The target was the bacterial protein CrdC: MEPPGHVRGMLLCHAGPHRLAFHAHEVASIASPSGHAAASARRAFHETEGSARVLVSASGGAVGVDALEIDAEPHRVLPAPPVTVRASGGSLQGFVMARGALWPLVGLADFERFLRGHPGEGA

The starting binder was a nanobody, numbered sequentially along its chain: QVQLVESGGGLVQAGGSLRLSCAASGFTSTLKIMNWFRRAPGKEREFVAAILVKEGRAFYTDSVQGRFTISRDHAKNTVSLQMNSLRPEDTAVYYCAANRSGRLDDVDYWGQGTRVTVSA

Every structure here was computed, and every effect on binding was a call made from a predicted interface rather than a measurement.

## Design 1: L52->M and D105->W

The binder was altered by L52->M in CDR2 and D105->W in CDR3. Its L52 had rested against target I70, while D105 had formed a salt bridge with target R53. The predicted grip loosened, leaving the starting nanobody as the current lead. No reliable binding pose emerged. Losing the charge pair was a plausible cause, though the two swaps could not be separated.

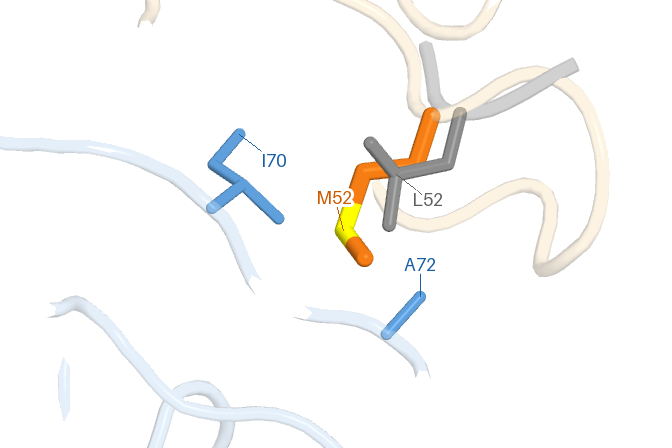
L52->M beside target I70 and A72, with the old side chain gray, the new one orange and target residues blue. Each close-up shows one of several predicted models, with close polar atoms joined by dashes; the text follows the consensus of the predictions, so the two can differ.

## Design 2: D105->P

D105->P changed only the binder aspartate that paired with target R53. The computed binding call was a loss, and the complex could not be modelled with confidence. Proline has no charge to offer arginine and also restricts the backbone, so either effect might have hurt.

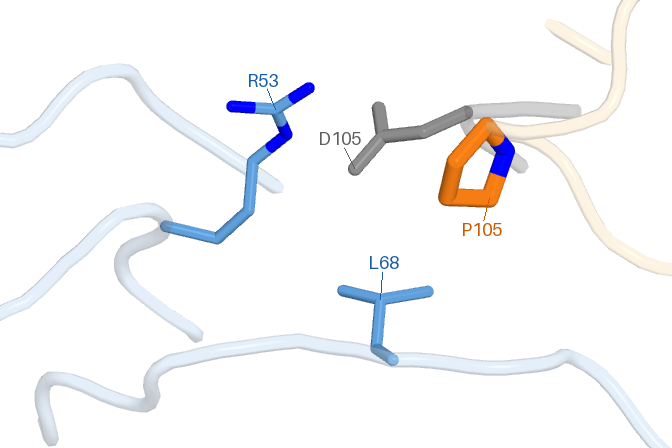
D105->P laid onto the lead's pose, near target R53 and L68.

## Design 3: G102->Q and L104->S

Two CDR3 swaps came together, G102->Q and L104->S. The glycine had shared a backbone hydrogen bond with target I70, and the leucine had leaned on target L68. The prediction was a probable impairment, with the binder's placement uncertain. A small, polar serine may have covered L68 poorly, but the glutamine could also have contributed.

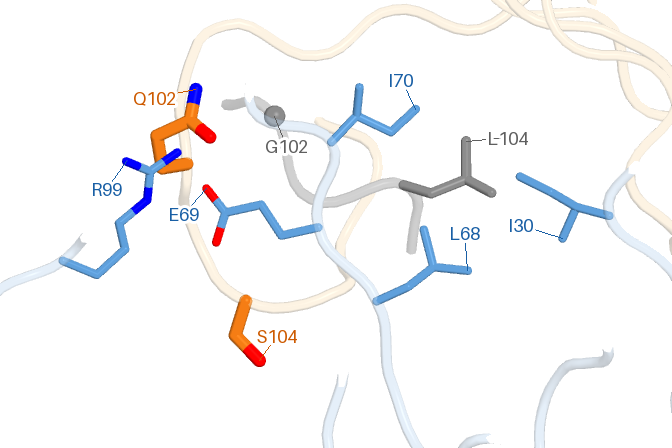
G102->Q and L104->S overlaid on the lead's pose, around target L68, E69 and I70.

## Design 4: L52->K and D105->Y

L52->K put a charge where the binder met target I70, and D105->Y removed the one facing target R53. The modelled hold weakened. With no trustworthy pose, the explanation rested on chemistry: lysine is an awkward partner for a hydrophobic side chain, and neutral tyrosine cannot keep a salt bridge.

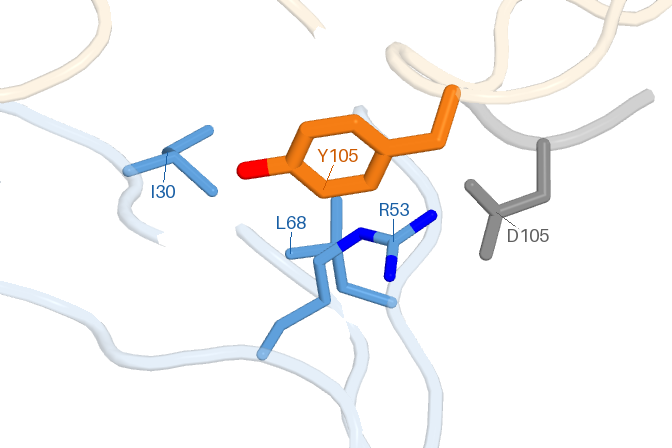
D105->Y placed on the lead's pose, with target I30, R53 and L68.

## Design 5: F59->D and G102->A

F59->D replaced a CDR2 ring nestled among target L11, A24, I30 and I70, while G102->A added a methyl group at the backbone link to I70. The binding prediction came back as a loss, without a dependable pose. Pushing a carboxylate into that hydrophobic patch seemed the likelier problem, although neither swap was tested alone.

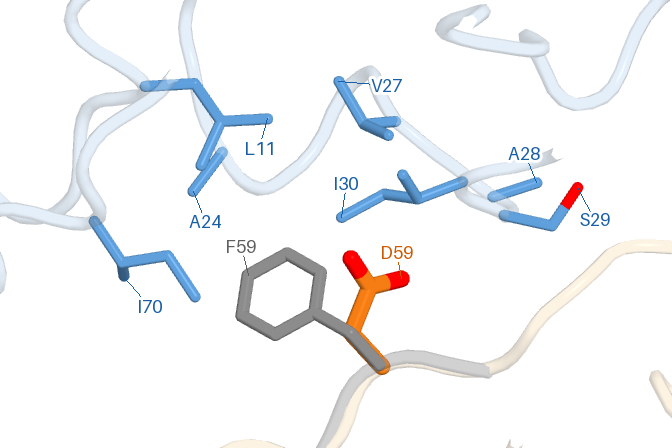
F59->D laid onto the lead's pose, among target L11, A24, I30 and I70.

## Design 6: L104->W

L104->W enlarged the binder side chain that touched target L68. Its computed effect on the target was a probable impairment. The new contacts could not be established, but tryptophan's broad, rigid rings may have fitted badly in a space that suited leucine.

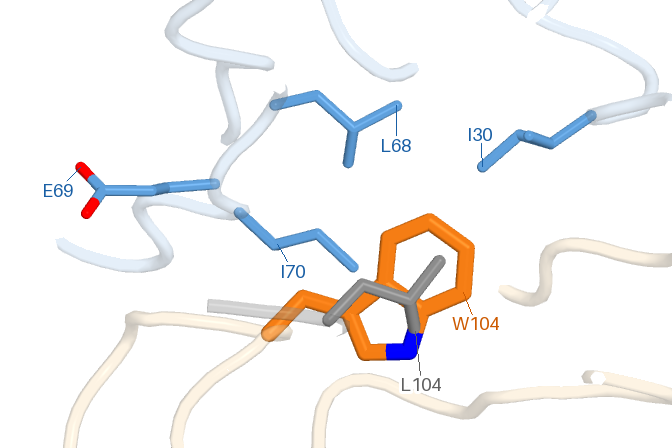
L104->W beside target I30, L68, E69 and I70.

## Design 7: I33->N and L52->S

The binder received I33->N in CDR1 and L52->S in CDR2. Its I33 had only grazed target I70, whereas L52 had sat against it. The predicted grip tightened greatly, and this design became the current lead.

Binder N33 still grazed I70, and S52 just brushed target A72. Elsewhere, binder R57 gained a hydrogen bond to the backbone of target R8. A smaller residue at 52 may have let CDR2 settle more comfortably, but these modest changes did not fully explain so large a gain, and neither swap could claim it alone.

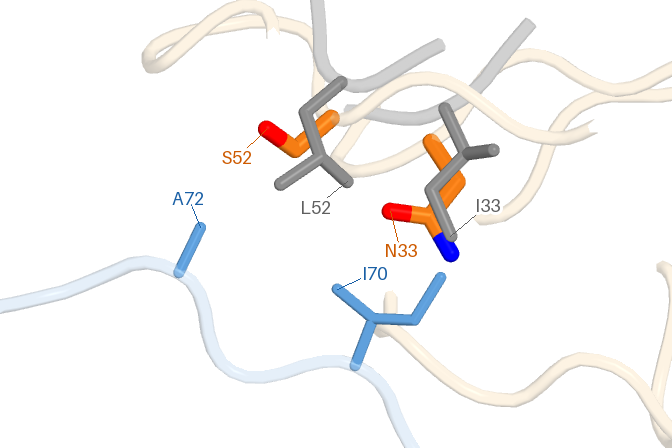
L52->S and I33->N near target I70 and A72.

## Design 8: T30->S and L104->I

T30->S changed a binder CDR1 residue with no lasting target contact. L104->I reshaped a side chain that, in the current lead, lay against target I30 and L68. The computed call was a gain, and both swaps were carried forward.

Binder I104 now met target L68 and I70, while binder D62 lost its contact with target A31. Isoleucine branches closer to the backbone than leucine and may have matched this hydrophobic surface better, though a contribution from the serine remained possible.

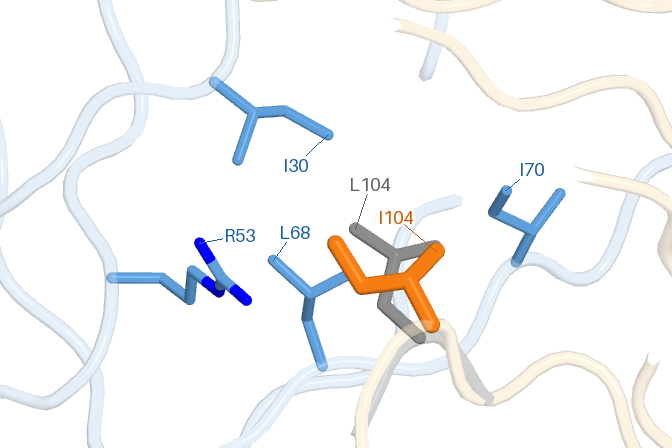
L104->I among target I30, R53, L68 and I70.

## Design 9: G102->I and R103->W

G102->I and R103->W made adjacent CDR3 positions hydrophobic. The glycine had bonded to the backbone of target I70, and the arginine had lightly touched target L68 and E69. The prediction was a severe impairment, and no convincing pose was found. Two bulky newcomers may have distorted the loop at its backbone bond.

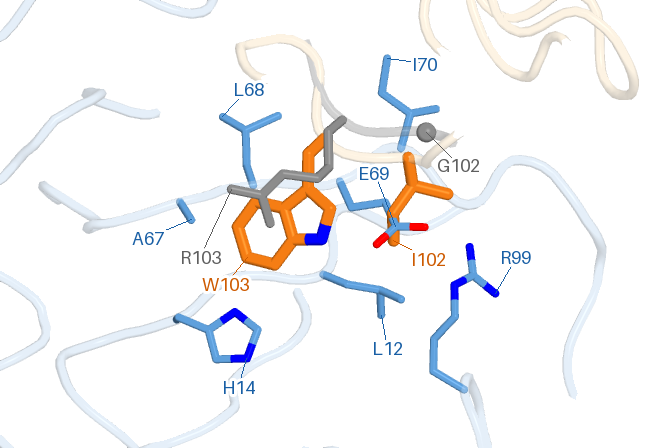
R103->W and G102->I overlaid on the lead's pose, near target L68, E69, I70 and R99.

## Design 10: E55->Y

The binder's CDR2 was altered by E55->Y. The glutamate had touched target A72 and sat close to another negative charge, target E73. The modelled grip loosened, so the swap was dropped.

Yet the tyrosine lay against both A72 and E73 and hydrogen-bonded to the latter, and binder K54 gained a salt bridge with E73. These contacts did not explain the loss. Removing an apparent repulsion was no guarantee of a better prediction.

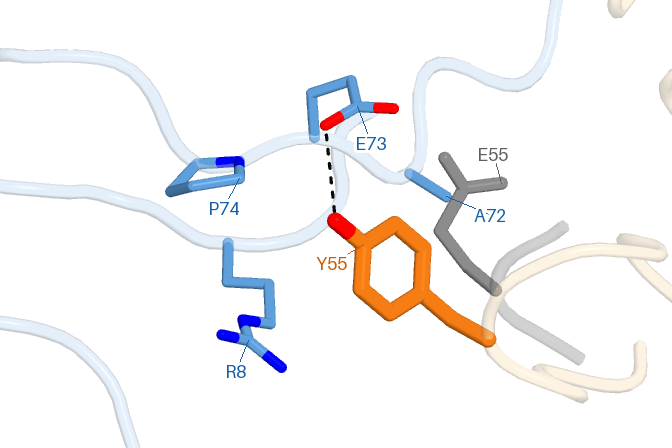
E55->Y with target R8, A72, E73 and P74.

## Design 11: G102->N

G102->N, on its own, added a polar side chain where the binder's backbone bonded to target I70. The predicted result was a large loss, with no settled placement on the target. Asparagine may have favored a loop shape that disturbed the bond, though that did not mean every side chain would.

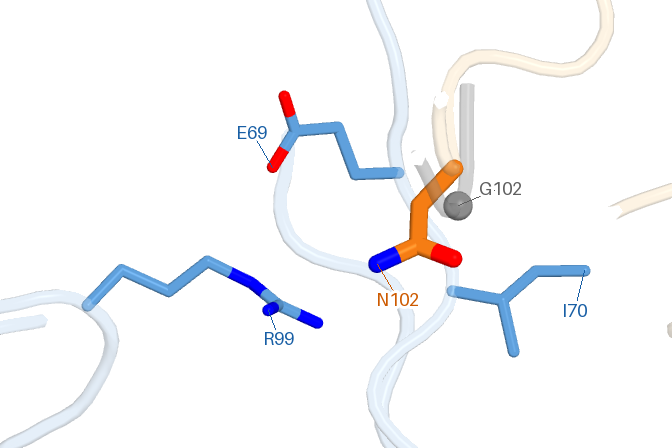
G102->N beside target E69, I70 and R99.

## Design 12: F59->P and D105->L

F59->P removed the binder ring covering target L11, A24, V27, I30 and I70, and D105->L removed the partner of target R53. In the model, the pair meant a probable impairment, and a large one. The pose was unresolved. Giving up a hydrophobic anchor and a salt bridge together was the likely cause, with each one's share unknown.

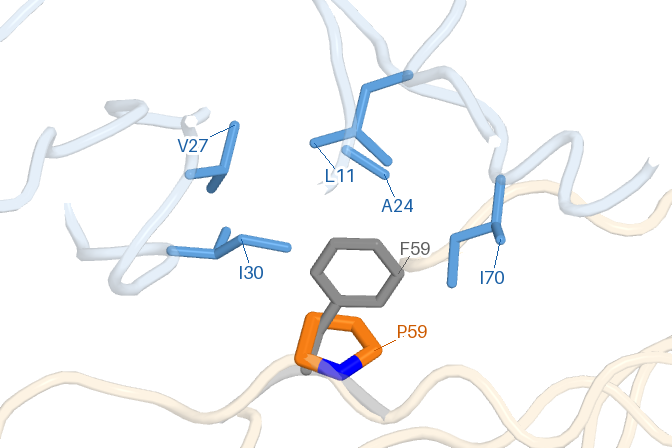
F59->P placed on the lead's pose, among target L11, A24, V27, I30 and I70.

## Design 13: S52->F and I104->V

S52->F enlarged a binder residue that skimmed target I70 and A72, while I104->V shortened one seated against target L68 and I70. The expected grip loosened sharply, and no reliable contacts could be read. Phenylalanine may have crowded CDR2, valine may have left a gap, or both.

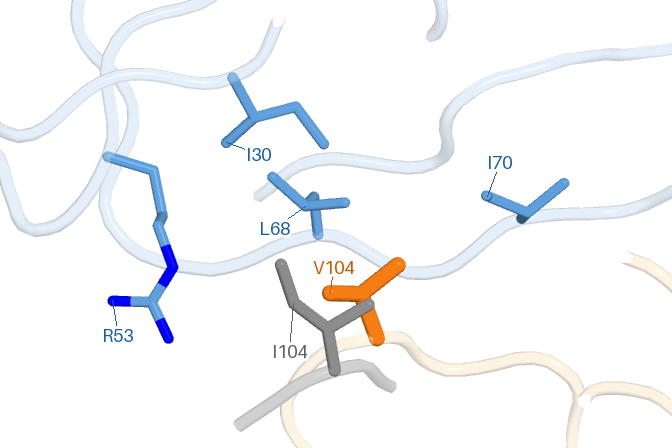
I104->V near target I30, R53, L68 and I70.

## Design 14: R57->L

R57->L replaced the CDR2 arginine that touched target A24 and hydrogen-bonded to the backbone of target R8. The computed binding call was a gain, making this the current lead.

Leucine gave up the hydrogen bond but kept the A24 contact and reached target A72. A compact hydrophobic side chain probably suited the two alanines better than a long, charged one that is costly to pull out of water.

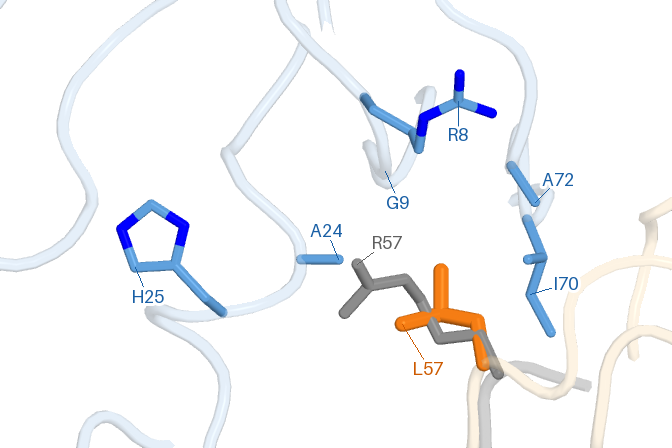
R57->L with target R8, A24 and A72.

## Design 15: G102->H and R103->D

G102->H changed the binder's backbone partner for target I70, and R103->D reversed the charge resting against target E69. The predicted effect was a probable wash, and the current lead stayed.

Histidine kept the backbone pairing, added a hydrogen bond to the I70 backbone, and lay against target E69 and R99, hydrogen-bonding to R99 too. The aspartate made only glancing contact with target A67, L68 and E69. Gains at 102 may have offset the cost of placing an acid near E69.

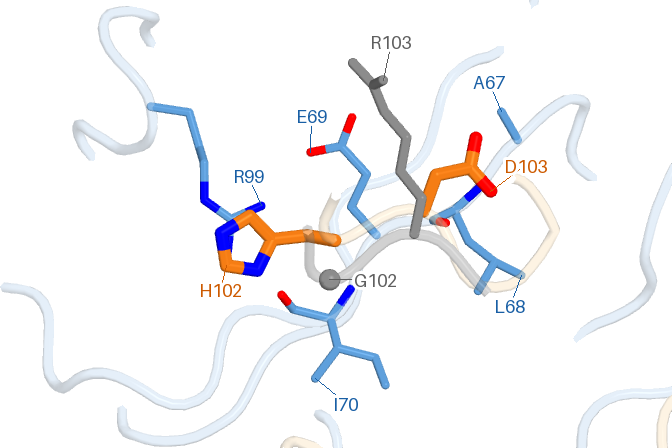
G102->H and R103->D beside target A67, L68, E69, I70 and R99.

## Design 16: G102->K and I104->F

The binder took on G102->K at its backbone link to target I70, and I104->F at its contact with target L68 and I70. Its predicted hold became much weaker.

The backbone bond survived, but the lysine lay against target E69 and R99, bringing its positive charge close to the arginine's. Phenylalanine touched target I30, R53, L68 and I70. Charge repulsion or crowding by the ring could have outweighed the broader contact.

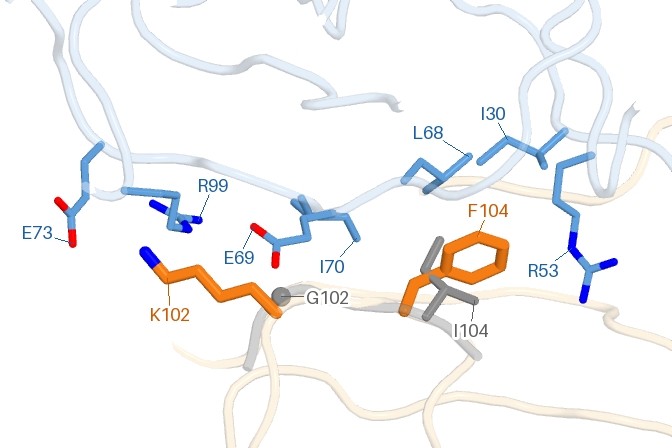
I104->F and G102->K among target I30, R53, L68, E69, I70 and R99.

## Design 17: L57->N and G102->R

L57->N made the binder's contact with target A24 and A72 polar, and G102->R added a long, positive side chain at the bond to target I70. The computed call was a heavy loss, with no credible pose. Lost hydrophobic contact and repulsion from target R99 were both plausible reasons.

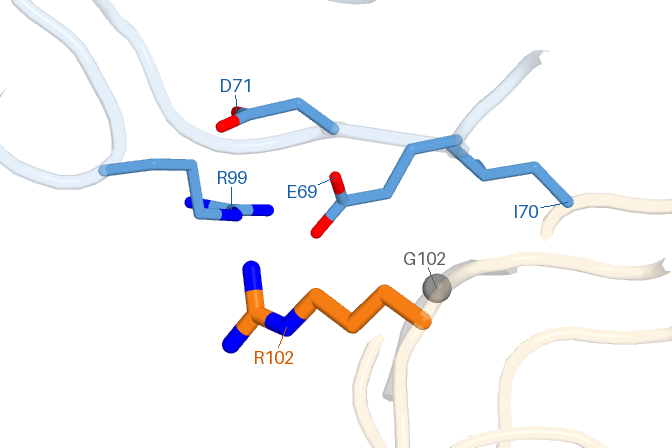
G102->R near target E69, I70, D71 and R99.

## Design 18: K54->R

K54->R exchanged one positive residue for another at a CDR2 position with no consistent target contact. The prediction was a probable wash, and the swap was not kept. Arginine found no steady partner either, which likely explained why so little changed.

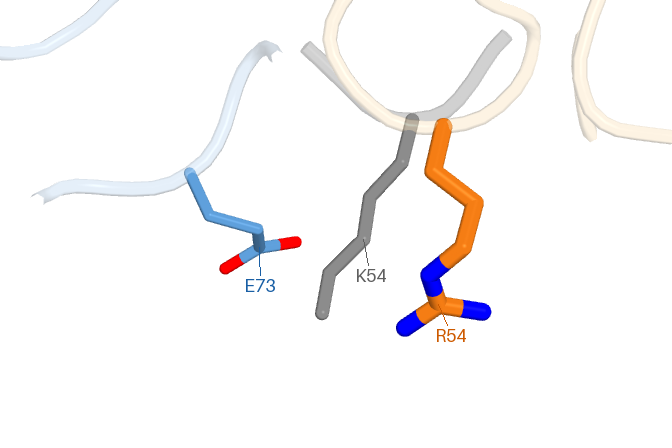
K54->R with target E73.

## What CrdC wanted from a binder

Design 14 was the best overall, with far better predicted binding than the start. It carried T30->S, I33->N, L52->S, R57->L and L104->I.

Its sequence was: QVQLVESGGGLVQAGGSLRLSCAASGFTSSLKNMNWFRRAPGKEREFVAAISVKEGLAFYTDSVQGRFTISRDHAKNTVSLQMNSLRPEDTAVYYCAANRSGRIDDVDYWGQGTRVTVSA

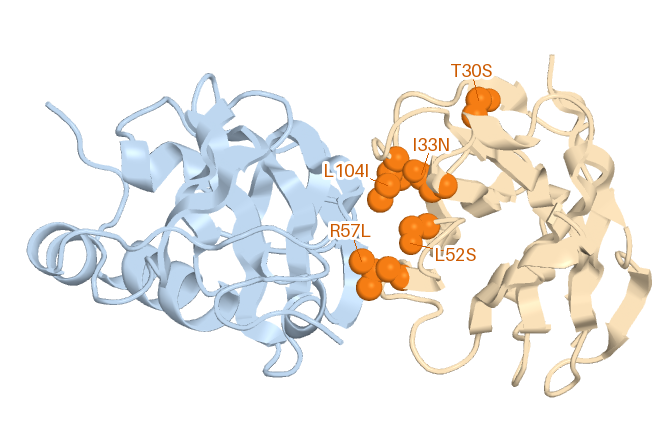
The final complex, with the target pale blue, the binder pale orange and side chains that differ from the start as orange spheres.

The predictions favored a hydrophobic center with closely fitting side chains. Binder F59 covered target L11, A24, V27, I30 and I70, binder L57 spanned target A24 and A72, and binder I104 met target L68 and I70. Leucine at 57 was the only improvement isolated in a single swap. Isoleucine at 104 arrived with binder S30, and the small serine at 52 with binder N33.

Polar contacts surrounded that center. Binder D105 paired with target R53, and every design lacking that acid fared worse. Binder G102 bonded to the backbone of target I70. Glycine was the safest choice there, with histidine matching it only in a design that also carried R103->D. Binder R103 rested on target E69, and binder E55 on target A72, where glutamate was preferred to tyrosine. In the framework, Y60 and T61 bonded to the backbone of target I30, and D62 engaged target A31 and H36, though these positions were never varied.

The predictions argued against removing the charge at binder position 105, or placing asparagine at 102 or tryptophan at 104. Less directly, paired swaps cautioned against losing the ring at 59, bulk at 52, a polar residue at 57, a positive charge at 102 beside target R99, and either a smaller side chain or phenylalanine at 104.